# A nanobody interface with thymidylate synthase from Bacilli

The target, thymidylate synthase or possibly one domain of it: MNVVFVLTETAEEVLQMVSNDVAGLLAAVKGESVSFPFGNYQYDSHTLDHYLLENGTYQQELVIYLKPEQKNNETILPLPKMQD

The starting nanobody (VHH): EVQLVESGGGVVQPGGSLRLSCAASGFTLSNYIMYWYRQAAGIERELIAAITRNGVTQYVDSVKGRFTISRDNSENTMYLQMNSLRAEDTGLYYCARGTRQYIRLEGELEDMDSWGQGTLVTVSS

Numbering ran sequentially along each chain, not by an antibody scheme. The site combined an acidic target loop, Thr8 to Glu13, with strands bearing Val4, Val6, Tyr51, Glu61 and Val63. At the start, the binder's CDR2 met the loop through Thr52, Val56 and Gln58. From CDR3, Ile103 and Leu105 also lay along the loop, while Arg100 and Tyr102 reached the strands.

All structures and effects were computed, and none was measured by experiment. Each candidate was made from the working design, the best binder so far, and compared with it.

## Position 105 and CDR2 beside the acidic loop

With p.Leu105Lys in CDR3, predicted binding was improved. Leucine had rested against target Glu12, whereas Lys105 made a backbone hydrogen bond to target Glu13. Elsewhere, binder Arg100 lost its hydrogen bond to target Tyr51. A positive side chain plausibly suited these neighboring glutamates better than a hydrocarbon did, although no salt bridge appeared. This candidate became the working design.

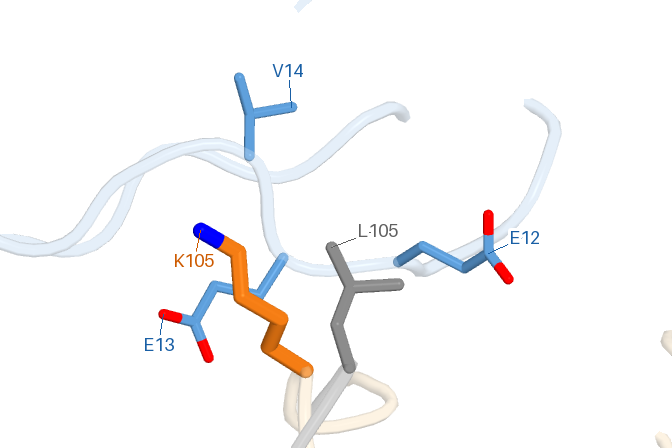
Close-up of p.Leu105Lys near target Glu12, Glu13 and Val14, with the old side chain gray, the new one orange and target residues blue. Each close-up shows one of several predicted models, with close polar atoms joined by dashes; the text follows the consensus of the predictions, so the two can differ.

Combining p.Val56Lys in CDR2 with the reversion p.Lys105Leu gave a candidate that ranked lower. Lys56 traded valine's packing against target Glu9 and Thr10 for a salt bridge to Glu9. Leu105 lay against target Glu13 and kept the backbone hydrogen bond, so that bond did not require lysine. Undoing the earlier gain could have explained the drop, leaving the effect of Lys56 uncertain.

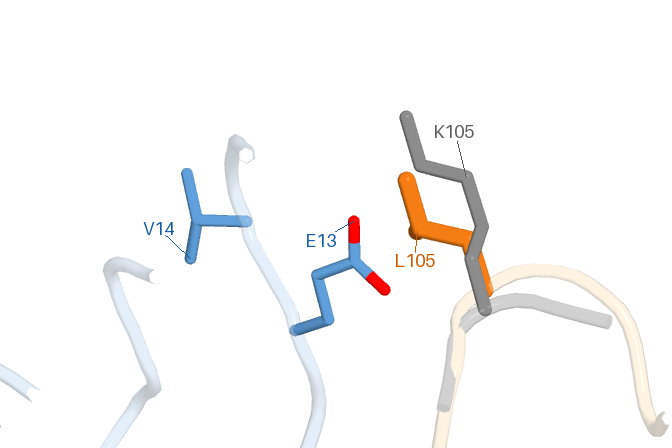
The p.Lys105Leu substitution beside target Glu13 and Val14.

## The middle of CDR3 and its flanks

The CDR3 pair p.Tyr102Ile and p.Arg104Val was predicted to weaken binding greatly. Tyr102 had covered target Val4, Val6, Glu13 and Val63 and hydrogen-bonded to Glu61, while Arg104 had only grazed target Glu13. The candidate could not be placed reliably, so its contacts were unknown. Losing the broad aromatic ring seemed the likelier cause, though neither substitution was isolated.

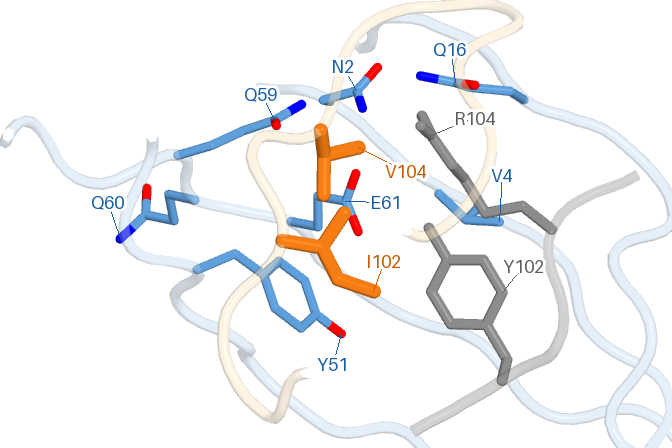
The p.Tyr102Ile and p.Arg104Val pair overlaid on the working design's pose, near target Val4, Gln16, Tyr51 and Glu61.

Predicted affinity fell steeply with p.Val56His and p.Tyr102Asn, and no dependable binding geometry emerged. Asparagine can form hydrogen bonds, but it was probably too small and polar to cover the target's valines as tyrosine had. Histidine may also have disturbed the packing that binder Val56 had provided against target Glu9 and Thr10.

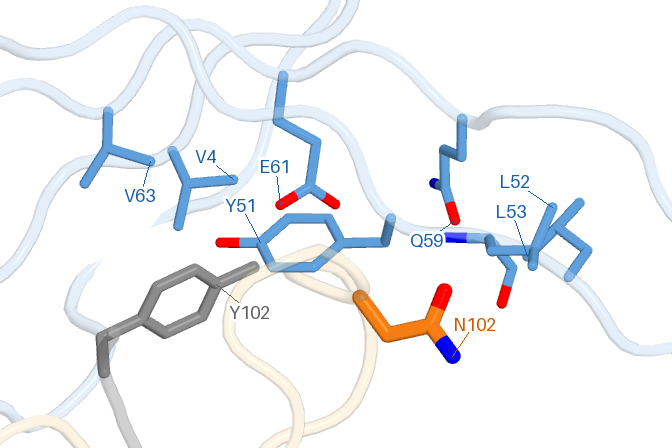
The p.Tyr102Asn substitution superimposed on the working design's pose, with target Val4, Tyr51, Glu61 and Val63.

A candidate carrying p.Gln101Glu and p.Ile103Lys ranked far lower, and its placement was uncertain. Ile103 had paired its backbone with those of target Ala11 and Glu13, an arrangement that a beta-branched residue may have supported better than lysine. Gln101 had only brushed target Asp49, Tyr51 and Tyr65, but a glutamate there could have been repelled by that aspartate.

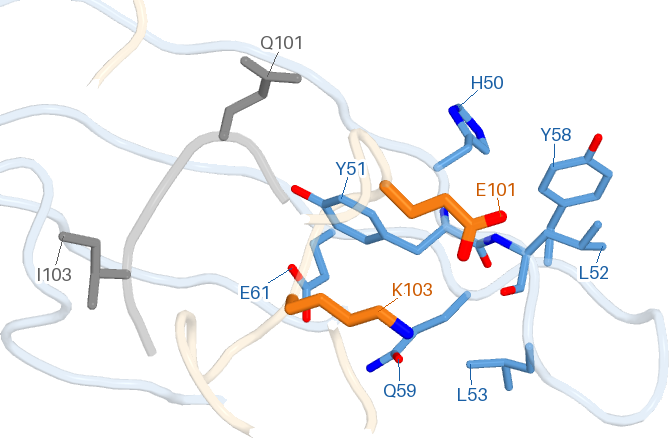
The p.Gln101Glu and p.Ile103Lys pair laid onto the working design's pose, with target Tyr51, Leu52, Gln59 and Glu61.

Further along CDR3, p.Gly107Val left predicted binding essentially unchanged. Neither glycine nor valine made a lasting contact with the target, which suggested room for a side chain but little for it to do. Binder Tyr102 gained a hydrogen bond to target Gln16 without evident benefit, and the working design kept its glycine.

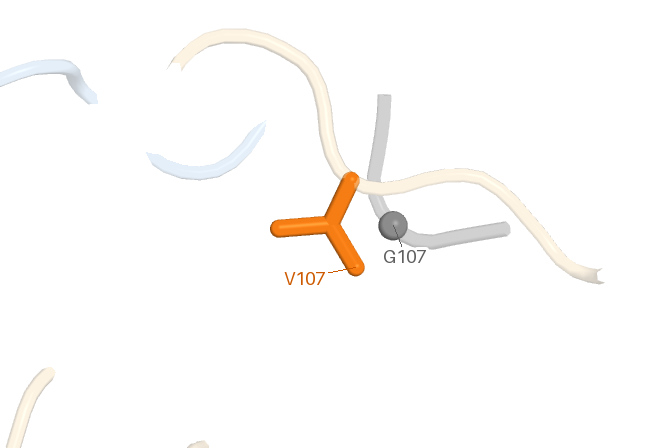
The p.Gly107Val substitution, with no target residue near enough to draw.

Together, p.Ile33Phe in CDR1 and p.Tyr102Phe ranked about level with the working design. Phe33 settled against target Ala11, which isoleucine had scarcely reached. Phe102 still covered target Val4, Val6 and Glu13, but lost the Val63 contact and, lacking a hydroxyl, the bond to Glu61.

Elsewhere, binder Gln58 gained a hydrogen bond to the backbone of target Thr10, and binder Gln101 gained packing with target Asp49 and a backbone hydrogen bond to target Tyr65. Binder Lys105 lost its bond to target Glu13. Gains and losses may have canceled, and neither substitution was kept.

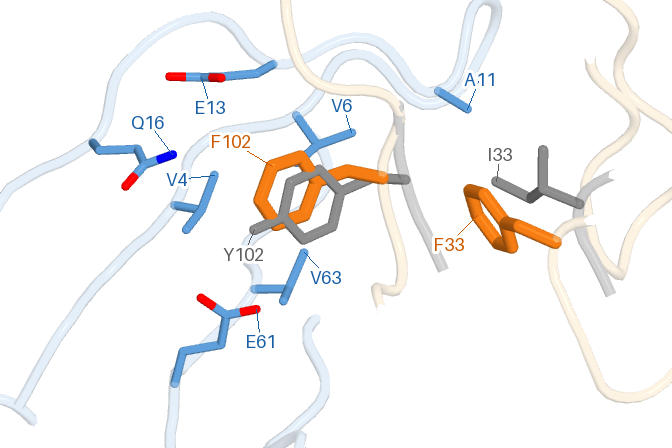
The p.Ile33Phe and p.Tyr102Phe pair among target Val4, Val6, Ala11, Glu13 and Glu61.

Predicted binding was sharply reduced by p.Arg100Thr with p.Ile103Val, and the modelled complex was unreliable. Arg100 had lain against target Tyr51 and formed a salt bridge with target Glu61, a combination that short, neutral threonine could not supply. Valine could in principle have preserved the backbone bonds of Ile103, so suspicion fell more on position 100, without proof.

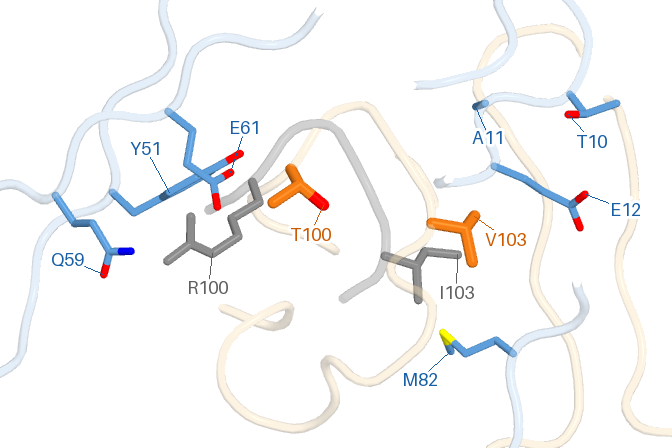
The p.Arg100Thr and p.Ile103Val pair with target Ala11, Glu12, Tyr51 and Glu61.

## The rim along target Glu9 to Glu13

Pairing p.Gln58Lys in CDR2 with p.Lys105Leu left predicted affinity about the same. Lys58 kept glutamine's packing against target Glu12 and added a salt bridge to it, while Leu105 leaned on target Glu13 and retained the backbone bond. Since leucine at 105 had ranked below lysine on its own, Lys58 probably offset that cost. The working design stayed as it was.

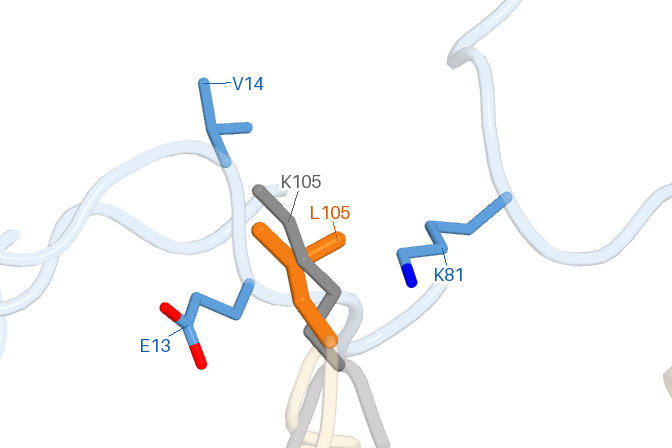
The p.Lys105Leu substitution near target Glu13, Val14 and Lys81.

The candidate with p.Val56Lys and p.Lys105Arg ranked lower. Its position on the target was too uncertain to show what replaced the packing of Val56 or the backbone bond of Lys105. Arginine preserved one positive charge and Lys56 added another, so net charge alone did not appear to satisfy the acidic loop.

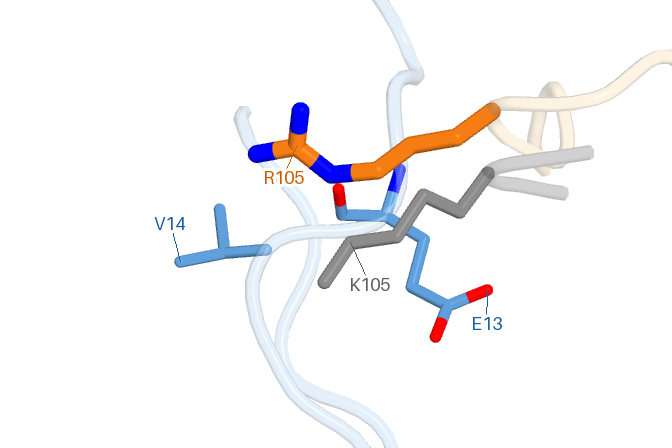
The p.Lys105Arg substitution overlaid on the working design's pose, beside target Glu13 and Val14.

On its own, p.Lys105Asp caused a large fall in predicted affinity. Lysine had bonded through its backbone to target Glu13, but the aspartate candidate yielded no trustworthy arrangement. Repulsion from target Glu12 and Glu13 was a reasonable inference, consistent with lysine ranking above neutral leucine at this position.

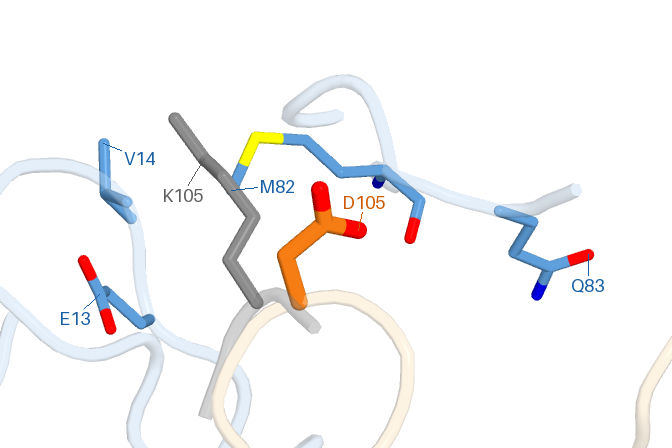
The p.Lys105Asp substitution with target Glu13, Val14, Met82 and Gln83.

## CDR3 across the target's strands and loop

Introducing p.Arg100Tyr and p.Tyr102His greatly reduced predicted binding and left the new contacts unresolved. Both original residues had engaged target Glu61, one by a salt bridge and the other by a hydrogen bond. Tyrosine at 100 lacked the charge, and histidine at 102 offered the target's valines a smaller, more polar ring. Either change could have been costly.

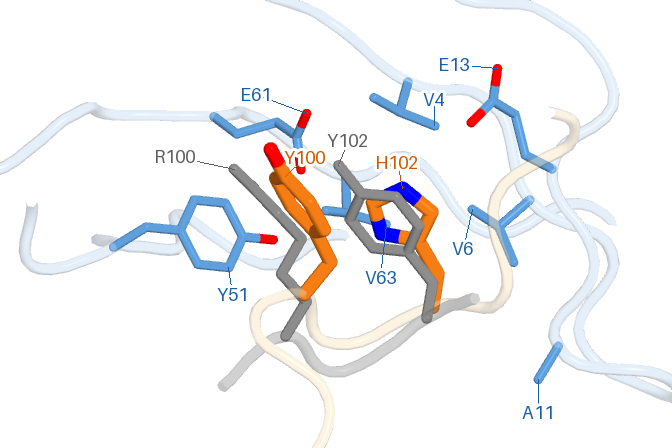
The p.Arg100Tyr and p.Tyr102His pair among target Val4, Val6, Tyr51, Glu61 and Val63.

The substitutions p.Gln101Phe and p.Ile103Tyr were together predicted to weaken binding. Without a credible model of the complex, there was no sign that phenylalanine built on the faint contacts of Gln101 with target Asp49, Tyr51 and Tyr65. Tyrosine at 103 may have hindered backbone pairing with target Ala11 and Glu13, but the effects could not be separated.

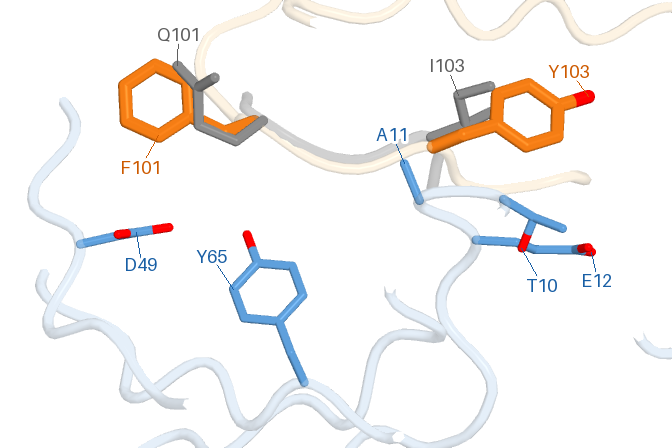
The p.Gln101Phe and p.Ile103Tyr pair near target Ala11, Glu12, Asp49 and Tyr65.

When p.Tyr102Phe came with p.Arg104Asn, predicted affinity fell, and the binder's placement was doubtful. The pair removed the hydroxyl that had bonded to target Glu61 and a positive charge near target Glu13. Phe102 had been tolerated alongside Phe33, so either Phe33 had compensated there or Arg104 mattered more than its slight contact suggested.

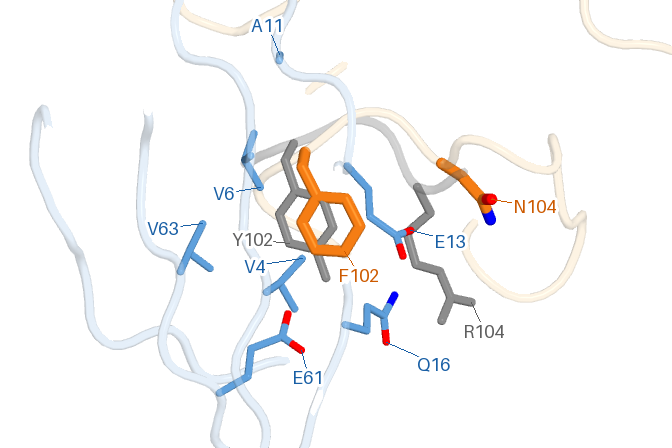
The p.Tyr102Phe and p.Arg104Asn pair with target Val4, Val6, Glu13 and Glu61.

A candidate joining p.Thr52Ile in CDR2 to p.Arg100Ser ranked far lower and could not be positioned with confidence. Thr52 had sat against target Ala11, where isoleucine may have been too bulky. Serine had neither arginine's reach along target Tyr51 nor its charge for Glu61. Every replacement of Arg100 accompanied a large drop, though always with a second substitution.

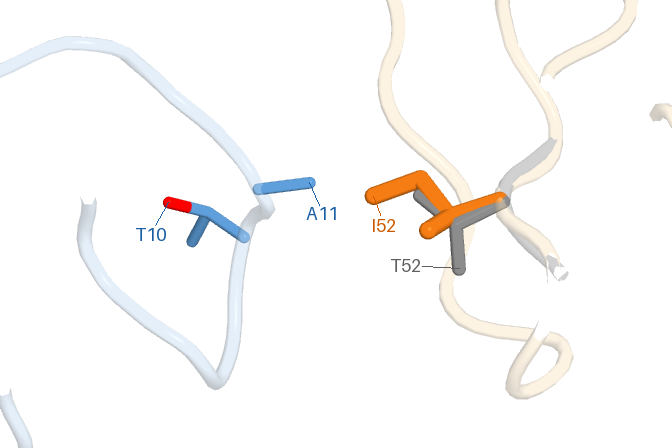
The p.Thr52Ile substitution laid onto the working design's pose, next to target Thr10 and Ala11.

The single substitution p.Ile103Trp was predicted to weaken binding severely, and it left no reliable contacts to inspect. Although Ile103 had bonded to target Ala11 and Glu13 through its backbone, its side chain evidently mattered too. The large indole may have kept the two backbones from approaching closely enough to pair.

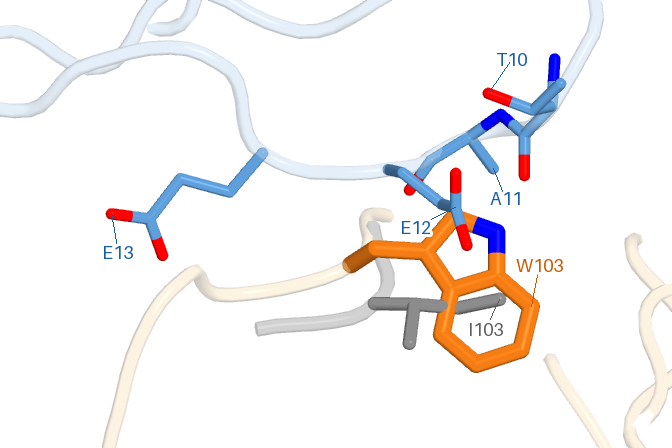
The p.Ile103Trp substitution superimposed on the working design's pose, along target Thr10 to Glu13.

## Position 99 and the strand around target Tyr51

Predicted affinity rose with the CDR3 substitutions p.Thr99Arg and p.Gly107Val. Threonine had hardly reached target Tyr51, whereas Arg99 lay against it and hydrogen-bonded to the backbone of target Leu52. Binder Arg100 lost its salt bridge with target Glu61. Val107 again made no persistent contact and had been neutral alone, so Arg99 probably supplied the gain. Both substitutions entered the working design.

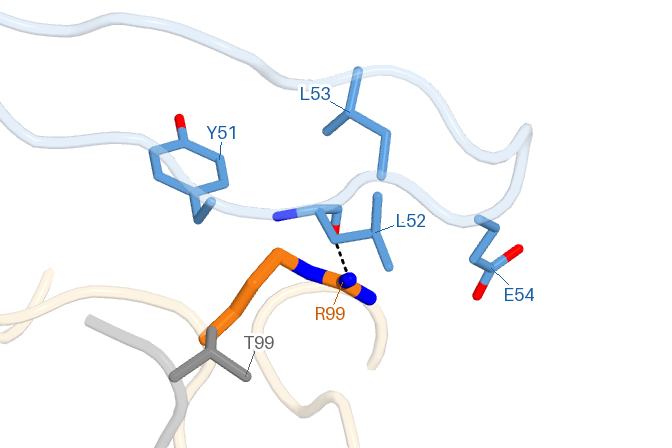
The p.Thr99Arg substitution beside target Tyr51, Leu52, Leu53 and Glu54.

With p.Ile33Trp and p.Arg99Tyr, the candidate ranked far below this new working design, and its binding geometry was unclear. Ile33 had only skimmed target Ala11, but tryptophan may have exceeded the space that phenylalanine had fitted. A rigid tyrosine might also have been unable to follow arginine's path along target Tyr51 and Leu52.

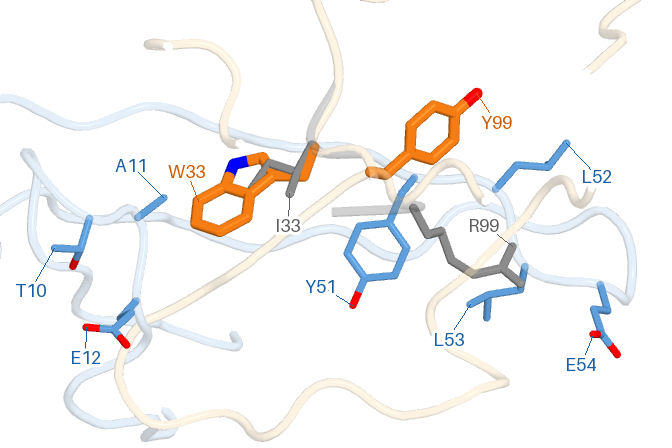
The p.Ile33Trp and p.Arg99Tyr pair overlaid on the working design's pose, with target Ala11, Tyr51 and Leu52.

The combination of p.Gln58Lys and p.Arg99Leu improved predicted binding. Lys58 gave up glutamine's hydrogen bond to the backbone of target Thr10, but stayed against target Glu12 and formed a salt bridge with it. Leu99 kept the packing with target Tyr51 while losing the bond to Leu52, and binder Arg100 regained its salt bridge with target Glu61. The added charge pairing may have outweighed the lost hydrogen bonds, though neither substitution could be credited alone. Both were carried forward.

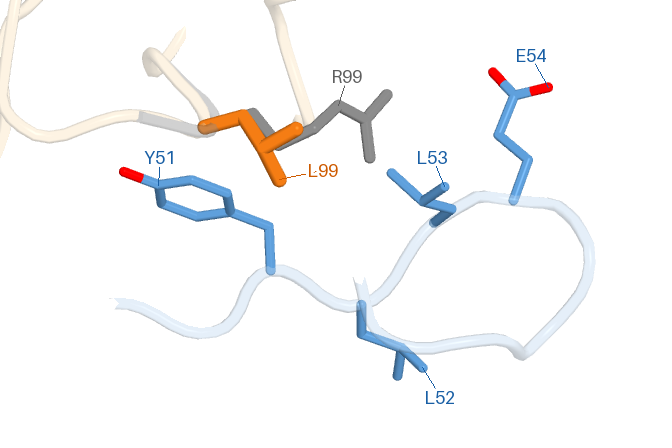
The p.Arg99Leu substitution beside target Tyr51, Leu52, Leu53 and Glu54.

## The interface as a whole

That candidate was the best design overall: EVQLVESGGGVVQPGGSLRLSCAASGFTLSNYIMYWYRQAAGIERELIAAITRNGVTKYVDSVKGRFTISRDNSENTMYLQMNSLRAEDTGLYYCARGLRQYIRKEVELEDMDSWGQGTLVTVSS

It differed from the start by p.Gln58Lys, p.Thr99Leu, p.Leu105Lys and p.Gly107Val and ranked far higher, with a moderately confident predicted interface. In that model, binder Asn54 hydrogen-bonded to the backbone of target Glu9, and binder Arg100 to target Gln59. Binder Lys105 lay against target Glu13 and Val14 and formed hydrogen bonds with both.

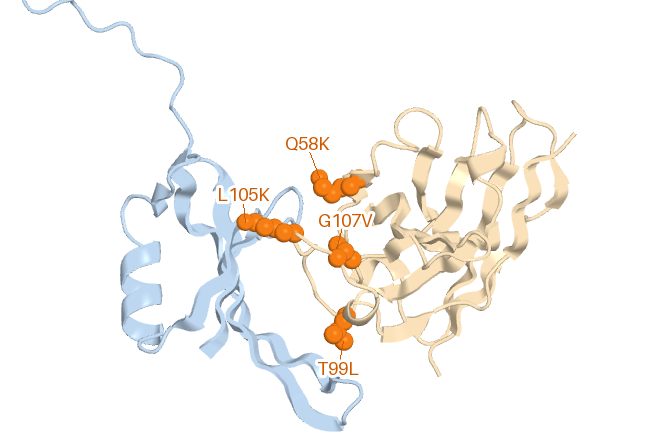
The whole final complex, with the target pale blue, the binder pale orange and side chains that differ from the start as orange spheres.

The predictions favored a binder whose CDR3 spanned both parts of the site. On the strands, they favored arginine at 100 for target Tyr51 and Glu61, and tyrosine at 102 over the target's valines, with phenylalanine tolerated in only one of two pairings. At 99, leucine or arginine provided the length to reach target Tyr51. Along the loop, they favored isoleucine at 103 for backbone pairing, and lysines at 58 and 105 beside the target's glutamates. Position 107 appeared to matter little.

The clearest things to avoid, each tested alone, were aspartate at 105 and tryptophan at 103. On the less certain evidence of paired substitutions, the predictions also disfavored removing Arg100, placing smaller or more polar side chains such as isoleucine, asparagine or histidine at 102, making other changes to Ile103, and exchanging Val56 for lysine or histidine.